# Minibinder variants against a TraR/DksA family regulator

The target is a TraR/DksA family transcriptional regulator from Actinomycetes, and the sequence used here may be one domain of it. Its binding site spans several helices and nearby loops, mixing charged side chains with small hydrophobic patches.

Target sequence: MQDDGSAGADADATASRHRARIARERADTERRIAALTRRFSETVEGSEFTTDDDEHDPEGSTIAFERAQVSALLDDARRDLEDLTAATQRLENGTYGVCVRCGTPITEARLDAVPAATMCIDCSARRH

Starting design, a minibinder of 77 residues: PPGRRATDEDLVRVIELAEKIANLKGPSLEEVLRYRRRVIDLKRELARRGAFDSDIDKVLSRAMSRIYMKFREVEAQ

Structure prediction before any mutation:
């Protein structure tokens, strides 16, 4: 069959697409980290007296709640950046897009949404 | 049914919601809160079904980050 020759050209186009989507997601993630980092600094500075001198419970403080939320989102974004770095390495060594657990190809829809995905849906869902 | 694993359809649903949120331009407070509710409800549905998936979690986290930023924009008005 001629599919092997066609598959080679398709693999090159696919690799280029994957590289571009990883780069776009990395740039987006870096922008999110920068924005969240700036907001985190603002919540630290603002915790001194902005909103929580009222009669409300300090644990219900808008600043304290916001700081916790921003911190969690920032942690997630930093992990995403690490995962994208690893995805670039998998692309360079030819293992990108293949489930690390079972070897089954990861769907394009999943890679489109999460360029750093390492598992197919079945293996990922098994983690529960 | 309860206990059903995450599927590619679940990921598509999450992606579609996340894209709608990313494309919001100048939303009202009501719109922001409505989309926040939709993300929370979808997370709750997936958890109730045991449909856990790290990539779904990543997309939902990105969507919540965008909702948070849009909420801040509305609050500043």
């Amino acid at each position: 069959m001629q599919d092997d020759g066609s598959a080679g050209a398709d693999a090159d186009a696919t690799a280029s697409r994957h590289r571009a989507r990883i780069a776009r997601e990395r740039a987006d993630t870096e922008r999110r980290i920068a924005a969240l980092t700036r907001r985190f600094s603002e919540t630290v500075e603002g915790s001194e007296f902005t909103t929580d001198d009222d009669e409300h419970d300090p644990e219900g403080s808008t600043i304290a709640f916001e700081r916790a939320q921003v911190s969690a989102l920032l942690d997630d974004a930093r992990r995403d950046l690490e995962d994208l770095t690893a995805a670039t390495q998998r692309l360079e060594n030819g293992t990108y897009g293949v489930c690390v657990r079972c070897g089954t190809p990861i769907t394009e829809a999943r890679l489109d949404a999460v360029p750093a995905a390492t598992m197919c849906i079945d293996c990922s869902a098994r983690r529960h | 049914p309860p206990g059903r694993r995450a599927t590619d359809e679940d990921l598509v649903r999450v992606i579609e919601l996340a894209e709608k949120i990313a494309n919001l331009k100048g939303p009202s407070l009501e719109e922001v809160l409505r989309y926040r509710r939709r993300v929370i409800d979808l997370k709750r549905e997936l958890a109730r079904r045991g449909a856990f998936d790290s990539d779904i979690d990543k997309v939902l986290s990105r969507a919540m980050s965008r909702i948070y930023m849009k909420f801040r924009e509305v609050e500043a008005q």

Every structure and binding outcome here is computed rather than measured. Each step edits the best design so far, called the incumbent, and is compared with it. Edited positions always belong to the binder.

## Step 1: D to V at position 8

Binder D8, in helix 1, rests against target I121. With valine there, the design is expected to be a much weaker binder, and the starting design stays. No reliable pose emerges, but a plausible reason is that valine cannot pair with the polar target residues nearby.

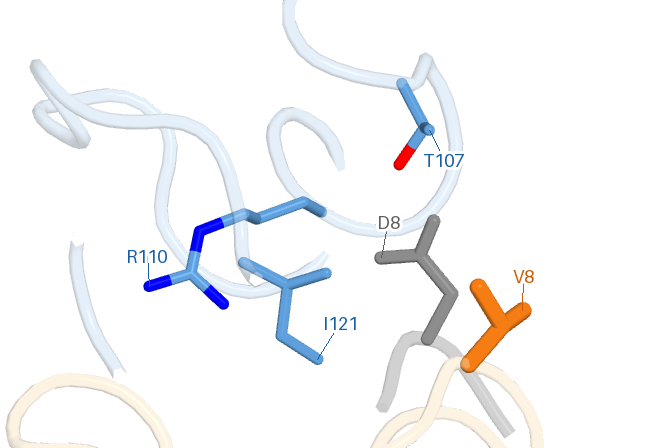
D to V at position 8, with the old side chain in gray, the new one in orange, and target T107, R110 and I121 in blue. The close-ups each come from a single predicted structure, whose polar contacts are dashed; the text follows the consensus of the predictions, so the two can differ.

## Step 2: D to K at position 8, L to V at position 11

In helix 1, D8 touches target I121 and L11 lies against target R110. The variant is expected to be a far weaker binder and is dropped. Its placement is uncertain. Lysine may repel target R110 and valine may fall short of it, but the effects cannot be separated.

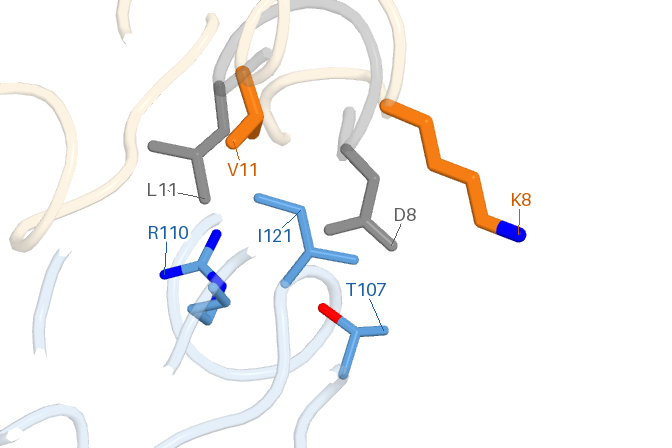
D to K at position 8 and L to V at position 11, overlaid on the earlier pose near target T107, R110 and I121.

## Step 3: D to M at position 55

Binder D55, early in helix 3, forms a salt bridge with target R110 and sits against target V114 and A117. Methionine is expected to give a much weaker binder, so aspartate stays. The variant has no dependable pose. Despite the hydrophobic neighbours, this spot probably needs a polar partner for the arginine.

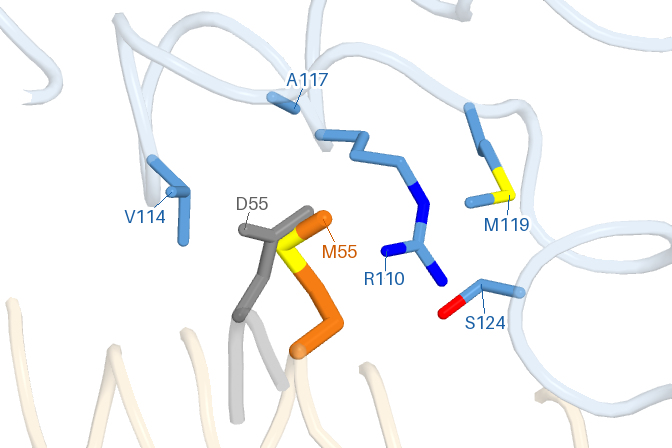
D to M at position 55, among target R110, V114, A117, M119 and S124.

## Step 4: R to M at position 62

From helix 3, R62 forms a salt bridge with target E25, lies along target R32 and hydrogen bonds to the backbone of target A113. Predicted binding is about the same with methionine, and the incumbent stays.

Binder M62 retains only the contact with target R32. Elsewhere, binder D8 trades target I121 for T107 and R110, while binder K58 and Y68 lose some polar contacts. Gains and losses may cancel.

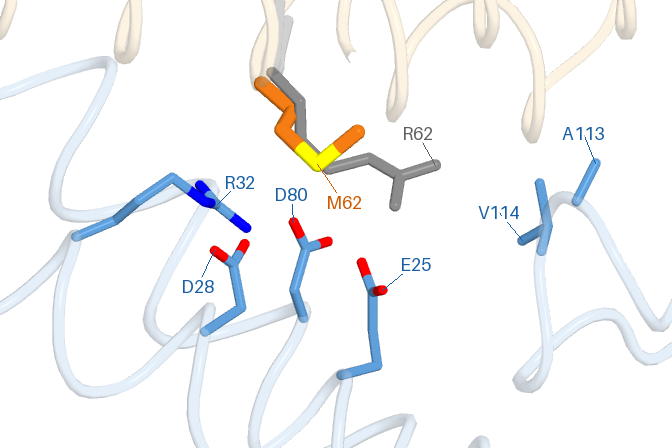
R to M at position 62, with target residues including E25, R32 and A113.

## Step 5: I to A at position 15, A to K at position 22

Both positions lie in helix 1, where I15 touches target A113 and A22 has no lasting contact. This variant is expected to be a stronger binder and becomes the incumbent.

Binder A15 still meets target A113, now joined by binder L11, and the new lysine grazes target E25 and D28. Binder D8 gains a hydrogen bond to target T107 and a salt bridge to target R110, though binder K58 loses its bridge to target D80. Alanine may let the helix settle while lysine complements the acidic patch, but neither edit is tested alone.

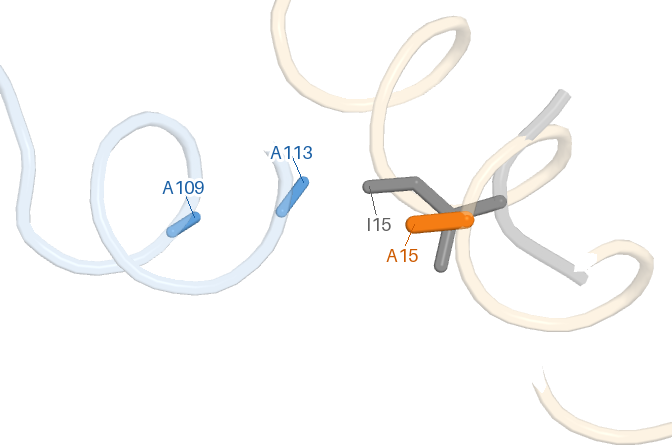
I to A at position 15, beside target A109 and A113.

## Step 6: A to L at position 15, D to I at position 53

Binder A15 touches target A113, while D53, in the binder loop before helix 3, forms a salt bridge with target R110 and a hydrogen bond with target S124. A much weaker binder is expected, and neither edit is kept. With no trustworthy pose, the cause is open: leucine may crowd helix 1 against the target, or isoleucine may suit the loop poorly.

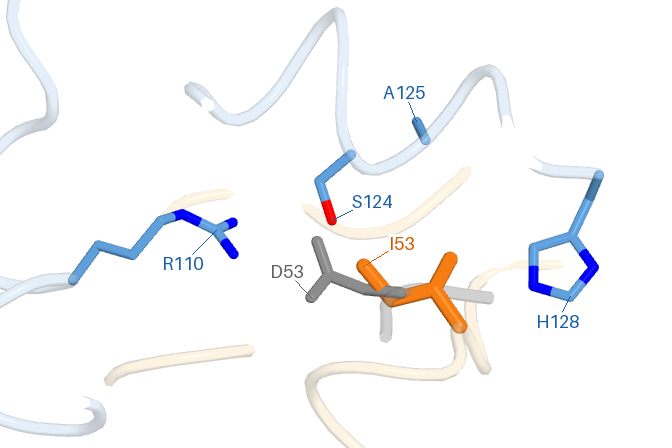
D to I at position 53, overlaid on the earlier pose near target R110, S124, A125 and H128.

## Step 7: D to T at position 55, M to V at position 69

Along helix 3, D55 pairs with target R110 and touches target V114, and M69 covers target A35 and L36. The result is expected to be a weaker binder and is set aside.

Threonine hydrogen bonds to target R110, valine still reaches the hydrophobic patch, and binder S61 loses its hydrogen bond to target D76. Giving up the salt bridge is a likely cost, consistent with step 3, although the smaller valine may contribute.

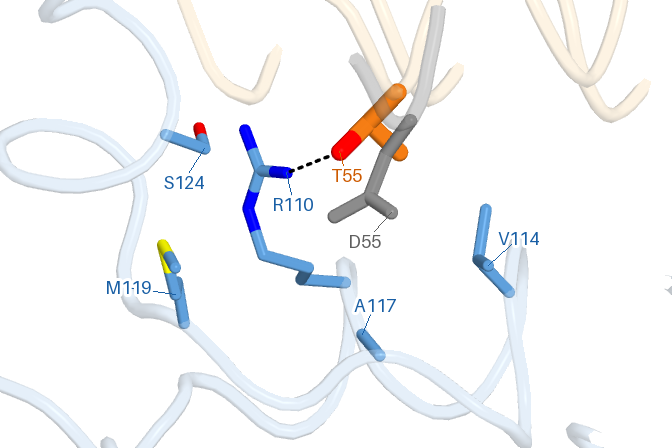
D to T at position 55, with target residues including R110, V114 and A117.

## Step 8: D to P at position 53, S to R at position 61

Binder loop residue D53 bonds with target R110 and S124, and S61 in helix 3 hydrogen bonds to target D76. Expected binding is essentially unchanged, so the incumbent holds.

Proline leans on target H128, and arginine forms a salt bridge with target D76. The aspartate thus appears replaceable here, perhaps because proline steadies the loop or the new bridge compensates.

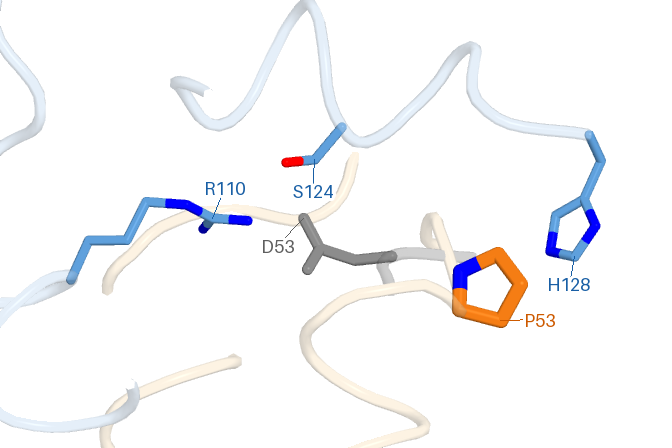
D to P at position 53, near target R110, S124 and H128.

## Step 9: D to S at position 8, F to Y at position 52

Binder D8 now bonds with target T107 and R110, while F52, in the binder loop, only brushes target A125. Together the edits are expected to make a far weaker binder, and both are discarded. The pose cannot be trusted. As in steps 1 and 2, suspicion falls on losing the acid at position 8, although this step alone cannot clear the tyrosine.

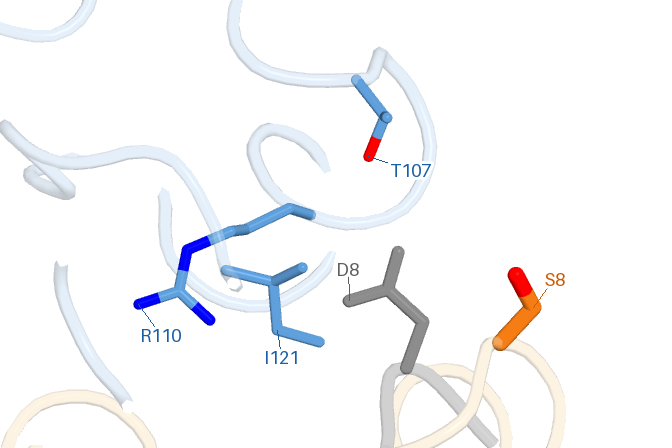
D to S at position 8, near target T107, R110 and I121.

## Step 10: V to W at position 59, M to Y at position 69

In helix 3, V59 lightly touches target A113 and V114, and M69 rests on target A35 and L36. The design is expected to be a much weaker binder and is not carried forward.

The binder shifts on the target. Tryptophan meets target V114, tyrosine finds no steady partner, binder R66 loses its salt bridge to target D28, and binder Y68 loses packing against target L36 and R39. The added bulk probably does not fit at one or both positions.

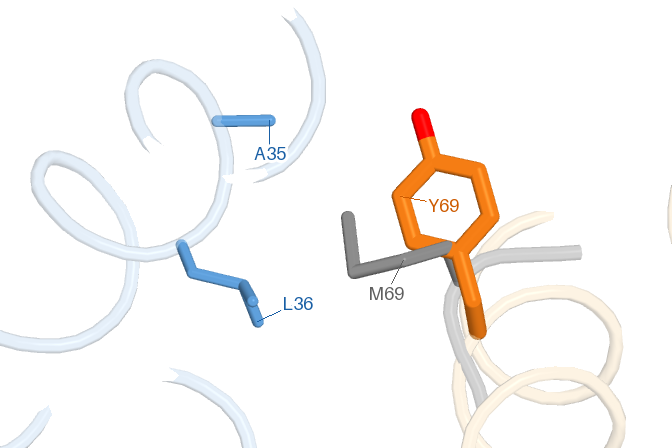
M to Y at position 69, shown with target A35 and L36.

## Step 11: S to P at position 54

Binder S54 begins helix 3 and hydrogen bonds to target S124. With proline, the design is expected to be a much stronger binder, and it takes over as the incumbent.

Proline only skims target S124, and the mixed changes in contacts elsewhere do not explain the gain. Proline often suits the first turn of a helix, so it may hold the backbone in a shape that presents binder D53 and D55 to target R110.

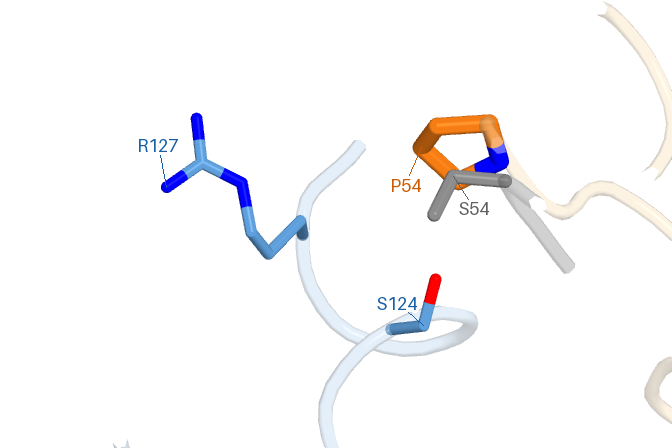
S to P at position 54, beside target S124 and R127.

## Step 12: S to F at position 65, R to Y at position 66

In helix 3, S65 makes only glancing contact with target R32, L36 and L73. Binder R66 forms a salt bridge with target D28 but sits near the like charge of target R32. A stronger binder is expected, and both edits enter the incumbent.

Phenylalanine lies against target R32, A35 and L36. Tyrosine hydrogen bonds to target D28 and rests along target R32. Fuller hydrophobic packing and relief of charge repulsion could each contribute.

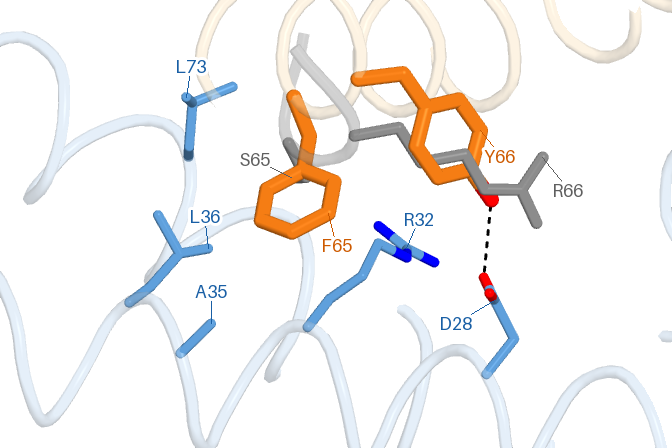
S to F at position 65 and R to Y at position 66, with target D28, R32, A35, L36 and L73.

## Step 13: R to K at position 72

Late in helix 3, R72 forms a salt bridge with target E66 and lies against the similarly charged target R39. Lysine leaves predicted binding about where it was, and arginine stays. The packing goes, but the bridge and the nearby like charge persist, suggesting that either basic residue can serve.

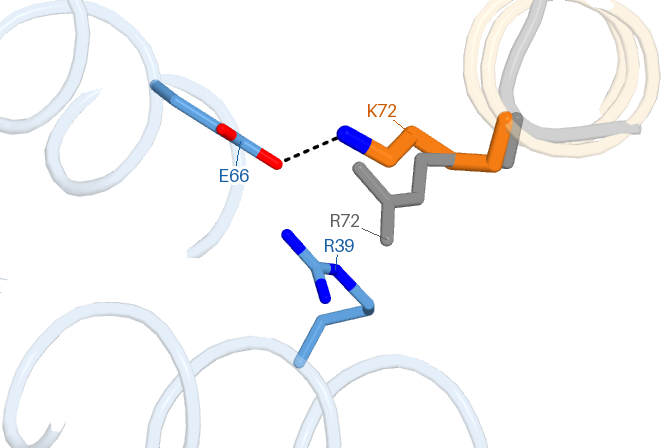
R to K at position 72, near target R39 and E66.

## Step 14: D to L at position 53, K to T at position 58

Binder loop residue D53 bonds with target R110 and S124, and K58 in helix 3 forms salt bridges with target D80 and D83. This variant is expected to be a weaker binder, leaving the incumbent in place.

Leucine rests on target I121 and S124, threonine scarcely reaches target D80, and binder F65 loses contact with target A35. The missing charge pairs are a likely cause, though step 8 cautions against blaming position 53 alone.

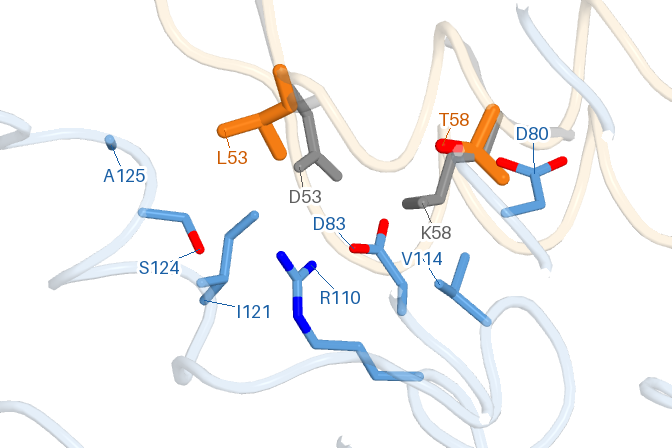
D to L at position 53 and K to T at position 58, with target residues including D80, D83, R110, I121 and S124.

## Step 15: F to Y at position 52

Binder loop residue F52 grazes target S124 and A125. The tyrosine variant is expected to bind about as well as the incumbent and is not adopted. Its ring just brushes target A125, so the added hydroxyl seems to matter little. This points to position 8 as the problem in step 9, although the incumbent has changed since then.

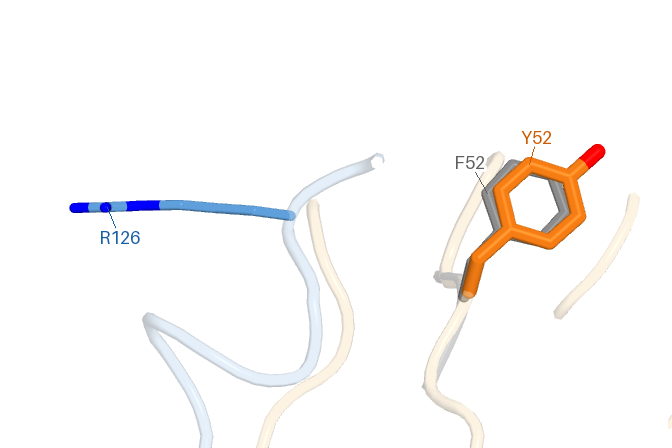
F to Y at position 52, shown with target R126.

## Step 16: K to N at position 22, M to Y at position 64

In helix 1, K22 now forms a salt bridge with target D28 while lying near the like charge of target R31. In helix 3, M64 has slight contact with target L73. Neither a stronger nor a weaker binder is expected, and the incumbent remains.

Asparagine makes no lasting contact, tyrosine only skims target L73, and binder L11 gains contact with target V114. Removing the lysine takes away both an attraction and a repulsion, which may balance.

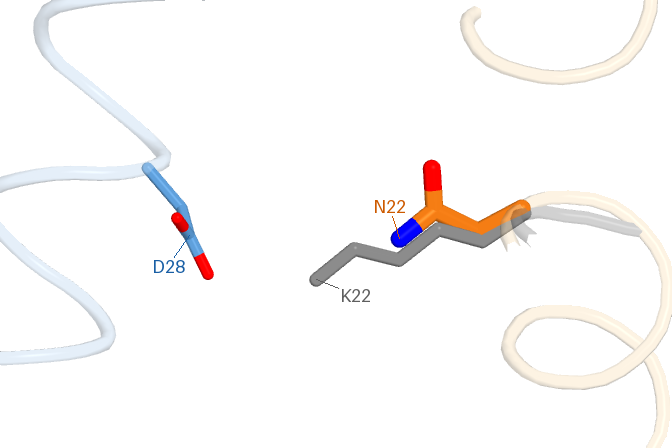
K to N at position 22, shown with target D28.

## The best design

The best design is the incumbent from step 12, which is expected to be a much stronger binder than the start and has a confidently predicted interface. It carries I to A at position 15, A to K at position 22, S to P at position 54, S to F at position 65 and R to Y at position 66.

Final sequence: PPGRRATDEDLVRVAELAEKIKNLKGPSLEEVLRYRRRVIDLKRELARRGAFDPDIDKVLSRAMFYIYMKFREVEAQ

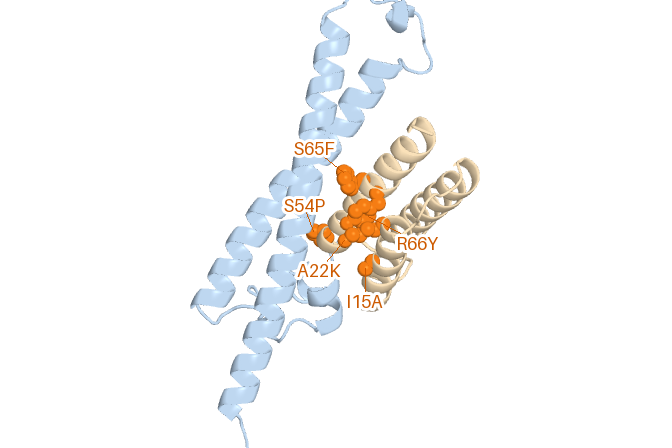
The whole final complex, with the target in pale blue, the binder in pale orange and side chains that differ from the start as orange spheres.

## What this target wants from a binder

The predictions favor acidic side chains around target R110, especially aspartate at binder positions 8 and 55. Binder D53 joins this cluster but is replaceable in at least one combination. Proline is strongly favored at position 54, probably for backbone shape. In helix 1, L11 and a small residue at 15 meet target A113, while lysine at 22 appears dispensable.

Along helix 3, the favored design pairs binder K58 with target D80 and D83, and offers target D76 a polar partner at position 61. Aromatics at 65 and 66 are favored together, covering target R32, A35 and L36 while keeping a hydrogen bond to target D28. Binder Y68, never edited, bonds with target R39 and E66. Position 62 tolerates methionine, 72 lysine and 52 tyrosine.

The predictions argue against removing the acid at 8 or 55, and against placing large aromatics at 59 and 69 together. They also disfavor isoleucine at 53 combined with leucine at 15, and leucine at 53 combined with threonine at 58.